Minibinder design against ribosomal protein uL6

A leucine lying between a phenylalanine and an aspartate, in a loop rich in basic residues, marked the binding site, which also took in neighbouring strands and loops. The target was a eukaryotic large ribosomal subunit protein uL6 alpha-beta domain-containing protein, and the binder had 63 residues, with two helices joined by a loop. All structures and binding outcomes here were computed, and none came from an assay.

Target sequence: MKTILASRTIDIPEGVEVSVKARTVVVKGPRGELTRDFKHQNMDLRKLDGEEGEAGKIRIDLWFASRKQLACVRTIMSHIDNMFTGVTRGFQYKMRFVYSHFPINVTLTGQTVEIRNFLGEKRVRKVPLLTGVDYERSADVKDQIVLTGNDLGLVSLTAAKIQQATNIRKKDLRKFLDGIYVSDKGAIPEPEE

Starting binder: DHLNRRIRRNARRILRRIYRAKKAVVWIIVKDESERILDAAKKLFGELQDAENAVMDIYEAAQ

A model of the two together, with the target as the first chain:
């Protein structure tokens, strides 16, 4: 079962500039610029300029689409929406340390997160921050770090690598759950007045 | 020894239940907004780890 034409539009937020060329989307906002390539997607992608005083839109057209191809359009829309959020508000991931007997020591050396004393081990576990990802130790919450950046994929992947760096591979009937876990994620909260 | 095998089987049952309890406590530690709850949850996590160690003593004694 195929749809002759499926069309979707995305409103371009205020303060964001978008260019679309050959399925490459460039998004510029107060926090910076993001570029994403969709050229392996079988679809038409273009910018629609708004009428006088109206915001522009991004239009996605898909011809003779299967259900799987229609689901792909929704994913592309989400990626573009995340680009808008990234260049306006930015993204943050908060991570908390869980341990019983061996406090986990986490420090930033250059652009590399270093994890020490995990389960009392002398091994140092190292996770490089991906491009554009910033690290901060929380002042007000014990055993918490915050990762921020414009690119959701890079922030989330950095967080995932930190969490995976404390994966326990030992054979033991005791299942150790010591580690570093994502506690909160999303756009950076806007200051309330 | 049949008795020792039954003891080890029950020790494994206890370990599985403690593991489920530890998972719930980790969720509390990760999601909590309260310092008082966080302090209590971290203490409870340590106590569950101590209980696991005690169960392992039983398991190893029945080898």
């Amino acid at each position: 079962m195929k749809t002759i034409l499926a069309s979707r539009t995305i409103d371009i937020p205020e303060g964001v500039e978008v260019s679309v060329k050959a399925r490459t989307v460039v998004v510029k906002g107060p926090r910076g610029e993001l570029t994403r390539d969709f050229k392996h997607q079988n679809m038409d992608l273009r910018k629609l300029d708004g009428e006088e005083g109206e915001a522009g839109k991004i239009r996605i057209d898909l011809w003779f689409a299967s259900r799987k191809q229609l689901a792909c359009v929704r994913t592309i829309m989400s990626h573009i929406d995340n680009m808008f959020t990234g260049v306006t508000r930015g993204f943050q991931y908060k991570m908390r340390f869980v341990y019983s007997h061996f406090p986990i020591n986490v420090t930033l050396t250059g652009q590399t997160v270093e994890i020490r004393n995990f389960l009392g081990e002398k091994r140092v576990r190292k996770v490089p921050l991906l491009t554009g990802v910033d690290y901060e130790r929380s002042a007000d919450v014990k055993d918490q770090i915050v990762l921020t950046g414009n690119d959701l994929g890079l922030v989330s992947l950095t967080a995932a690598k930190i969490q995976q760096a404390t994966n326990i591979r030992k054979k033991d009937l005791r299942k150790f759950l010591d580690g570093i876990y994502v506690s909160d994620k999303g756009a950076i909260p806007e200051p309330e007045e | 020894d049949h008795l020792n095998r039954r003891i080890r089987r029950n020790a494994r049952r206890i370990l599985r239940r403690i593991y489920r309890a530890k998972k719930a406590v980790v969720w509390i530690i990760v999601k909590d907004e309260s310092e008082r709850i966080l302090d209590a949850a971290k203490k409870l996590f340590g106590e569950l780890q101590d209980a696991e160690n005690a169960v392992m003593d039983i398991y190893e004694a029945a080898q």

Each variant was made from the working design, the best so far, and compared with it. All mutations were in the binder.

Variant 1. With I to D at position 29, the design was predicted to come out far behind the working design. This isoleucine, near the end of helix 1, had rested against target V98 and hydrogen-bonded through its backbone to target R96. The variant could not be placed reliably on the target, perhaps because a charge suited the nonpolar V98 poorly.

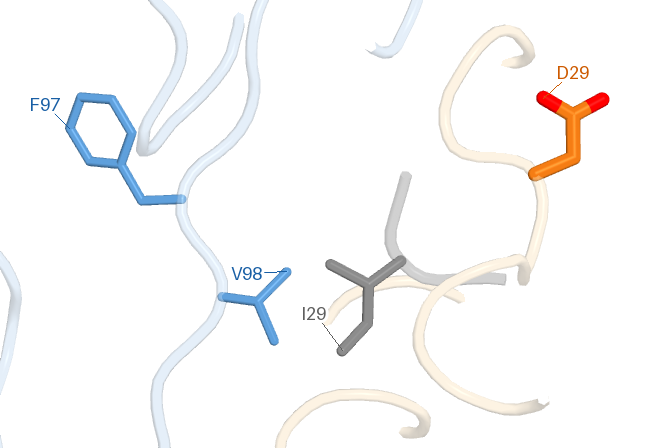
I to D at position 29, laid onto the earlier design's pose near target F97 and V98, with the old side chain gray, the new one orange and target residues blue. Dashes in these pictures mark polar contacts in a single prediction; the text goes by what most predictions agree on, which may be fewer bonds.

Variant 2. For K to M at position 23 with E to D at position 52, predicted affinity stayed about level. In helix 1, methionine lay against target L177 as lysine had, and in helix 2 the shorter acid still touched target R174. Neither mutation was kept.

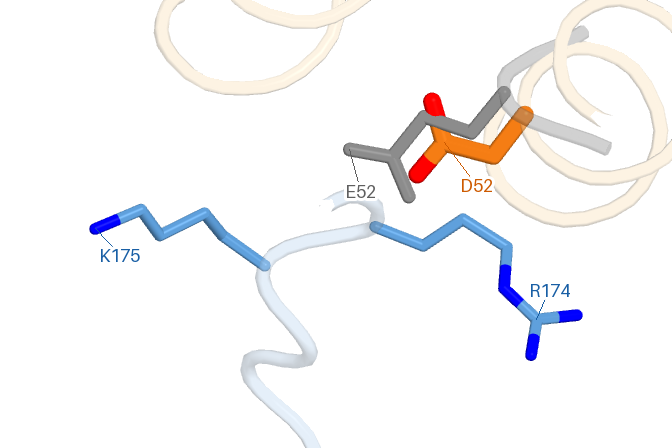
E to D at position 52, with target R174 and K175.

Variant 3. Modelled affinity following K to L at position 23 turned out essentially unchanged. Leucine took over the contact with target L177, which binder K22 now also touched. The carbon stretch of lysine apparently served as well as a fully nonpolar side chain, and it stayed.

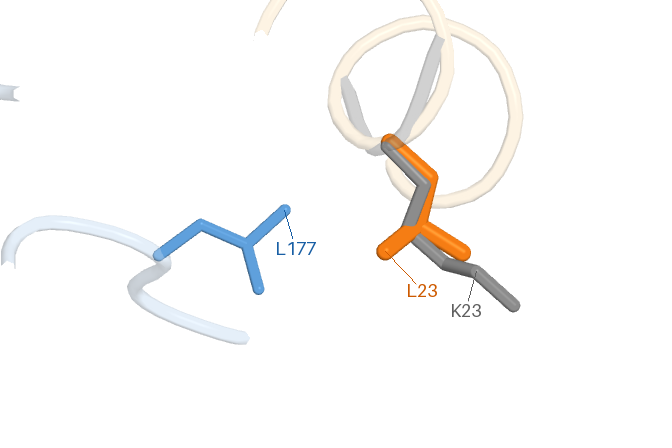
K to L at position 23, with target L177.

Variant 4. With K to E at position 42 and F to A at position 45, the design was expected to trail the working design by a wide margin. In helix 2, the lysine had formed a salt bridge with target D143, and the ring had nestled among target V98, Y99, S100 and L177. No dependable binding pose emerged. Like charges facing each other, the loss of the ring, or both could have been responsible.

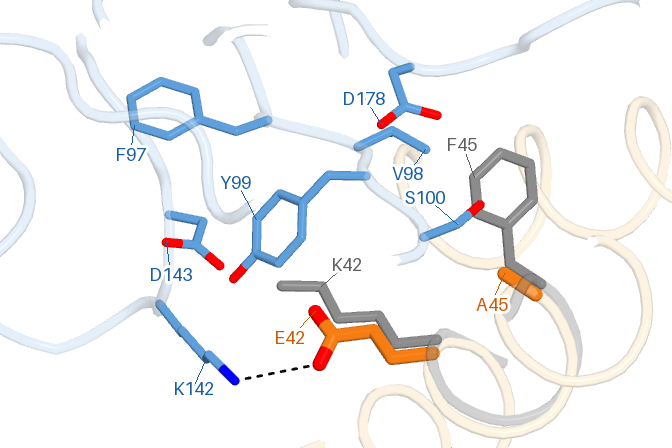
F to A at position 45 and K to E at position 42, with target V98, Y99, S100 and D143.

Variant 5. For K to A at position 22 with V to E at position 26, computed affinity fell steeply. In helix 1, the lysine had hydrogen-bonded to the backbone of target K175, while the valine had sat against target V98, L177 and Y181. The variant's placement was uncertain. Alanine could not make that bond and glutamate brought charge to a hydrophobic patch, but the two effects could not be separated.

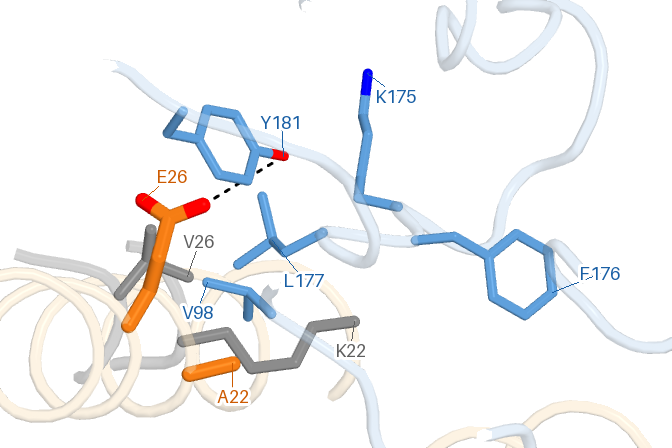
V to E at position 26 and K to A at position 22, with target V98, K175, L177 and Y181.

Variant 6. Predicted affinity after Y to F at position 19 was much the same. Either ring in this helix 1 position leaned on target K175 and L177, suggesting that the hydroxyl added little. The working design kept tyrosine.

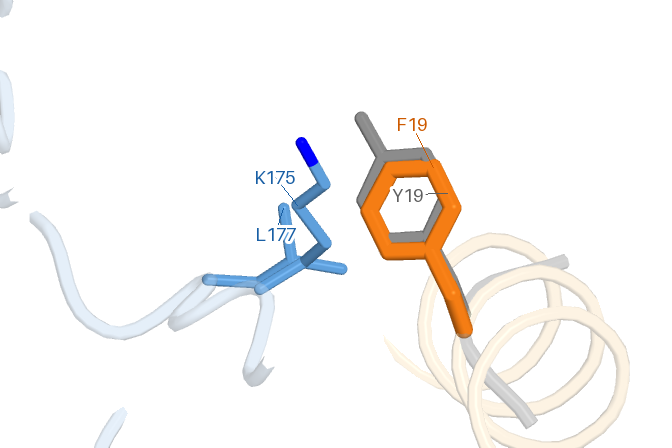
Y to F at position 19, with target K175 and L177.

Variant 7. With D to S at position 32, the design was predicted to finish ahead of the working design. This loop residue retained its backbone hydrogen bond to target R96, and the backbone of binder V30 formed another to the same arginine. Serine may have let the end of helix 1 settle more favourably against R96. The mutation was carried forward.

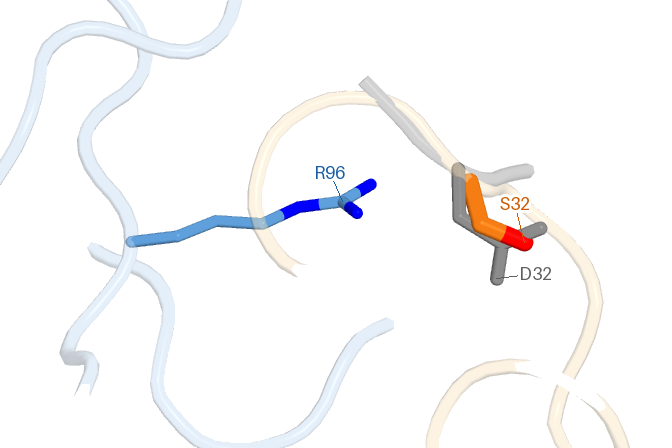
D to S at position 32, with target R96.

Variant 8. For V to L at position 30 with F to Y at position 45, modelled affinity rose. Leucine, at the end of helix 1, preserved valine's contacts with target R96, Y181 and S183, although binder V26 lost touch with Y181. Tyrosine occupied the same pocket as phenylalanine and added hydrogen bonds to target D178 and to the backbone of target L177 and D178. This variant alone could not show which change mattered, and both entered the working design.

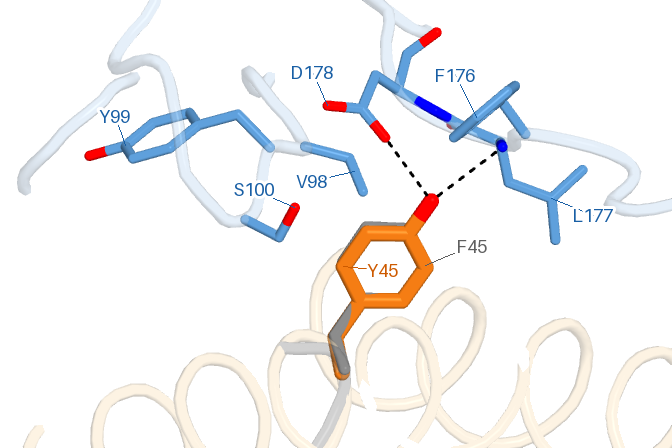
F to Y at position 45, with target V98, Y99, S100, L177 and D178.

Variant 9. Computed affinity following E to A at position 52 turned out higher. Glutamate had lain against target R174 without forming a salt bridge. Alanine maintained the contact, and binder L15 now reached R174 too. Removing the acid, which variant 2 had only shortened, may have allowed a closer fit, and alanine also favours helices. It was retained.

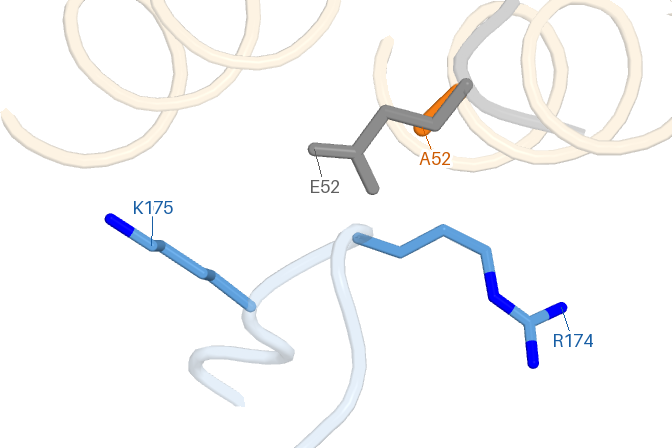
E to A at position 52, with target R174 and K175.

Variant 10. With L to S at position 30, the design was expected to land well behind the working design. Leucine had covered target Y181 and S183, whereas serine only grazed target R96 and S183. Binder V26 regained its contact with Y181, but this seemingly could not replace a nonpolar side chain at position 30. Leucine stayed.

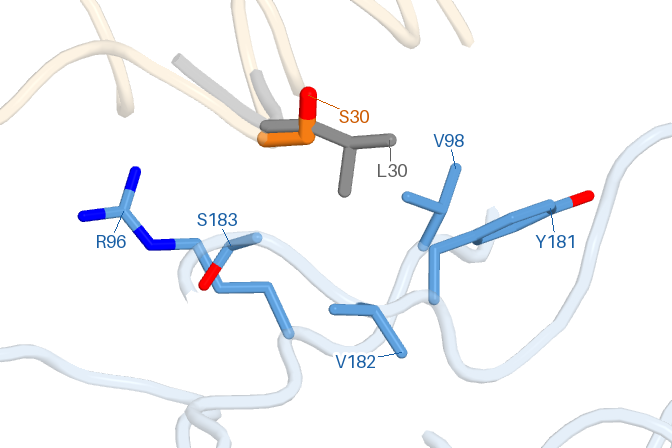
L to S at position 30, with target R96, Y181 and S183.

Variant 11. For N to D at position 53, predicted affinity held roughly steady. The hydrogen bond from this helix 2 residue to target R174 became a salt bridge. The attraction may have been offset by the cost of drawing a charged group away from water. Asparagine remained in the working design.

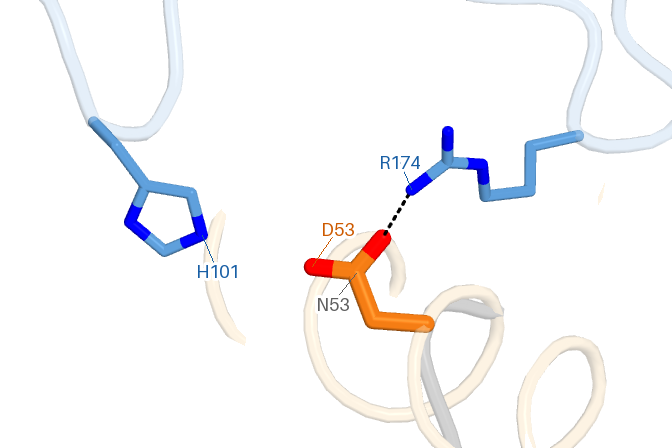
N to D at position 53, with target H101 and R174.

Variant 12. Modelled affinity after Y to F at position 45 showed no clear change. The hydrogen bonds to target L177 and D178 disappeared, while the ring still fitted among target V98, Y99, S100 and L177. The hydroxyl therefore seemed dispensable, which pointed to leucine 30 as the likelier source of the gain in variant 8. Tyrosine was left in place.

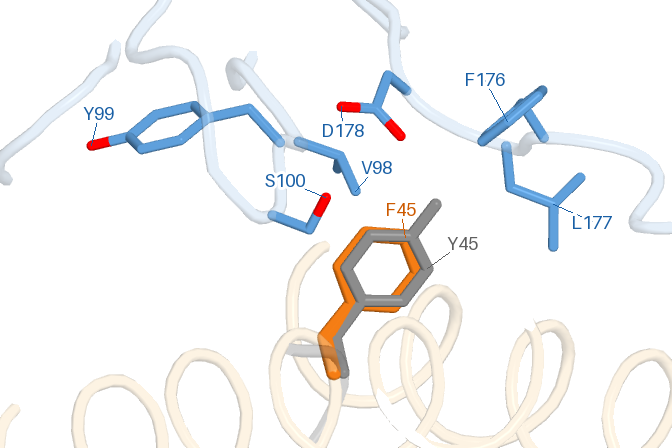
Y to F at position 45, with target V98, Y99, S100, L177 and D178.

Variant 13. With Y to R at position 45, the design was predicted to fall far short of the working design. Arginine touched target Y99 and hydrogen-bonded to its backbone, but gave up target V98, S100, L177 and D178. A new contact between binder Q49 and target H101 did not compensate. Since both aromatic residues had served, the pocket appeared to need a ring's broad nonpolar surface.

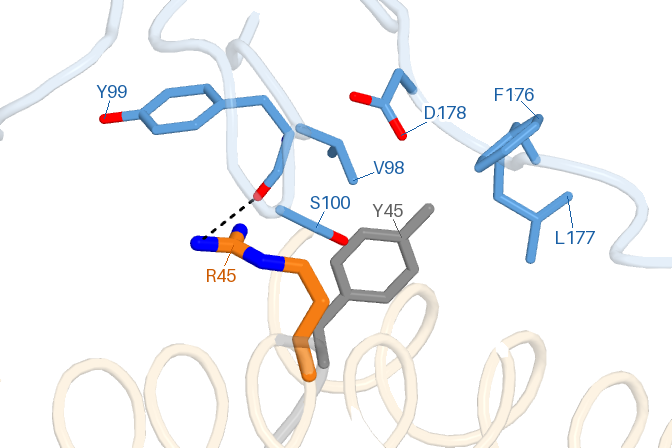
Y to R at position 45, with target V98, Y99, S100, L177 and D178.

Variant 14. For K to G at position 23 with N to P at position 53, computed affinity dropped sharply. Glycine scarcely reached target L177, proline made no lasting contact in place of the hydrogen bond to target R174, and binder L15 also lost R174. Both new residues tend to destabilise helices, so either or both could have caused the drop.

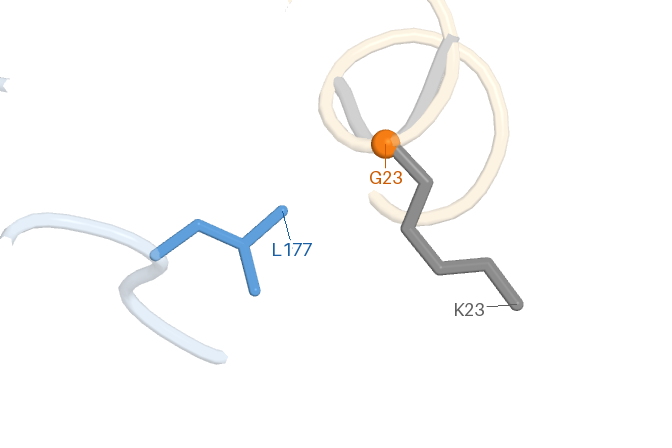
K to G at position 23, with target L177.

Variant 15. Predicted affinity following K to T at position 31 turned out about the same. Lysine, at the tip of helix 1, had only brushed target R96 and S183, and threonine brushed R96 alone. The position seemed peripheral, and the mutation was not adopted.

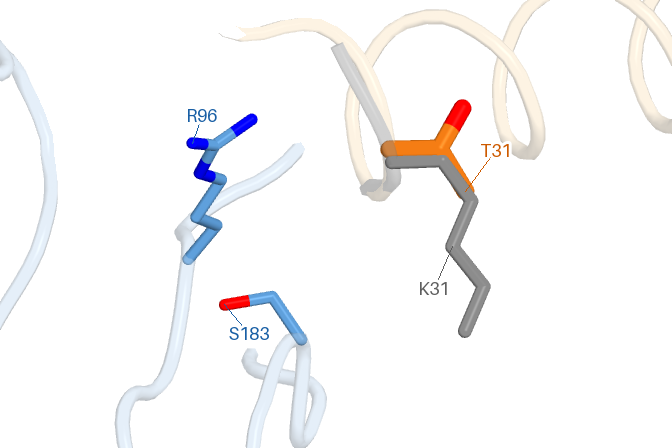
K to T at position 31, with target R96 and S183.

The best design overall was variant 9, carrying V to L at position 30, D to S at position 32, F to Y at position 45 and E to A at position 52. It was predicted to bind far better than the starting binder, and its interface was modelled with confidence.

Final binder: DHLNRRIRRNARRILRRIYRAKKAVVWIILKSESERILDAAKKLYGELQDAANAVMDIYEAAQ

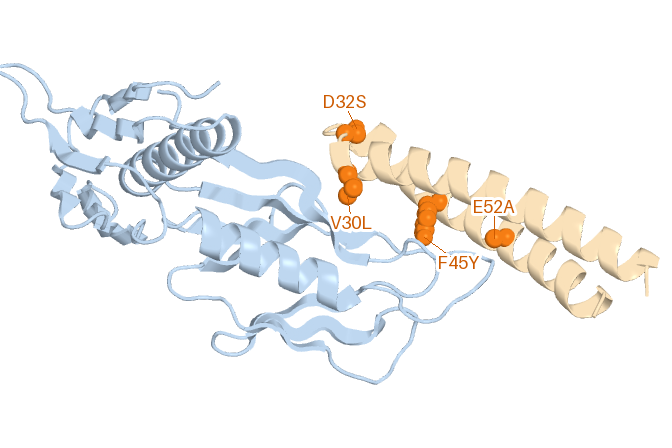
The whole final complex, with the target pale blue, the binder pale orange and the side chains that differ from the start as orange spheres.

The predictions favoured a nonpolar centre over target V98, L177 and Y181. Binder position 45 needed an aromatic ring, with F and Y serving about equally, and position 30 needed a hydrophobic side chain, probably L in preference to V. Binder I29 appeared worth preserving, as did V26, though the latter was only changed in a pair. Position 19 accepted either Y or F, and position 23 accepted K, M or L against target L177.

Around that centre, the models preferred serine at binder position 32, beside target R96, and alanine at position 52, against target R174. Position 53 could meet R174 with either N or D. Binder K22 and K42 supplied polar links to the target's K175 backbone and D143, and binder L15, M56 and Y59 covered target L173, but none was tested alone. The predictions argued against aspartate at position 29, serine at 30 and arginine at 45 and, on the weaker evidence of paired mutations, against charge at 26, an acid at 42, alanine at 22 or 45, and glycine or proline within the helices. Extra hydrogen bonds at position 45 and a salt bridge at 53 brought no clear predicted gain.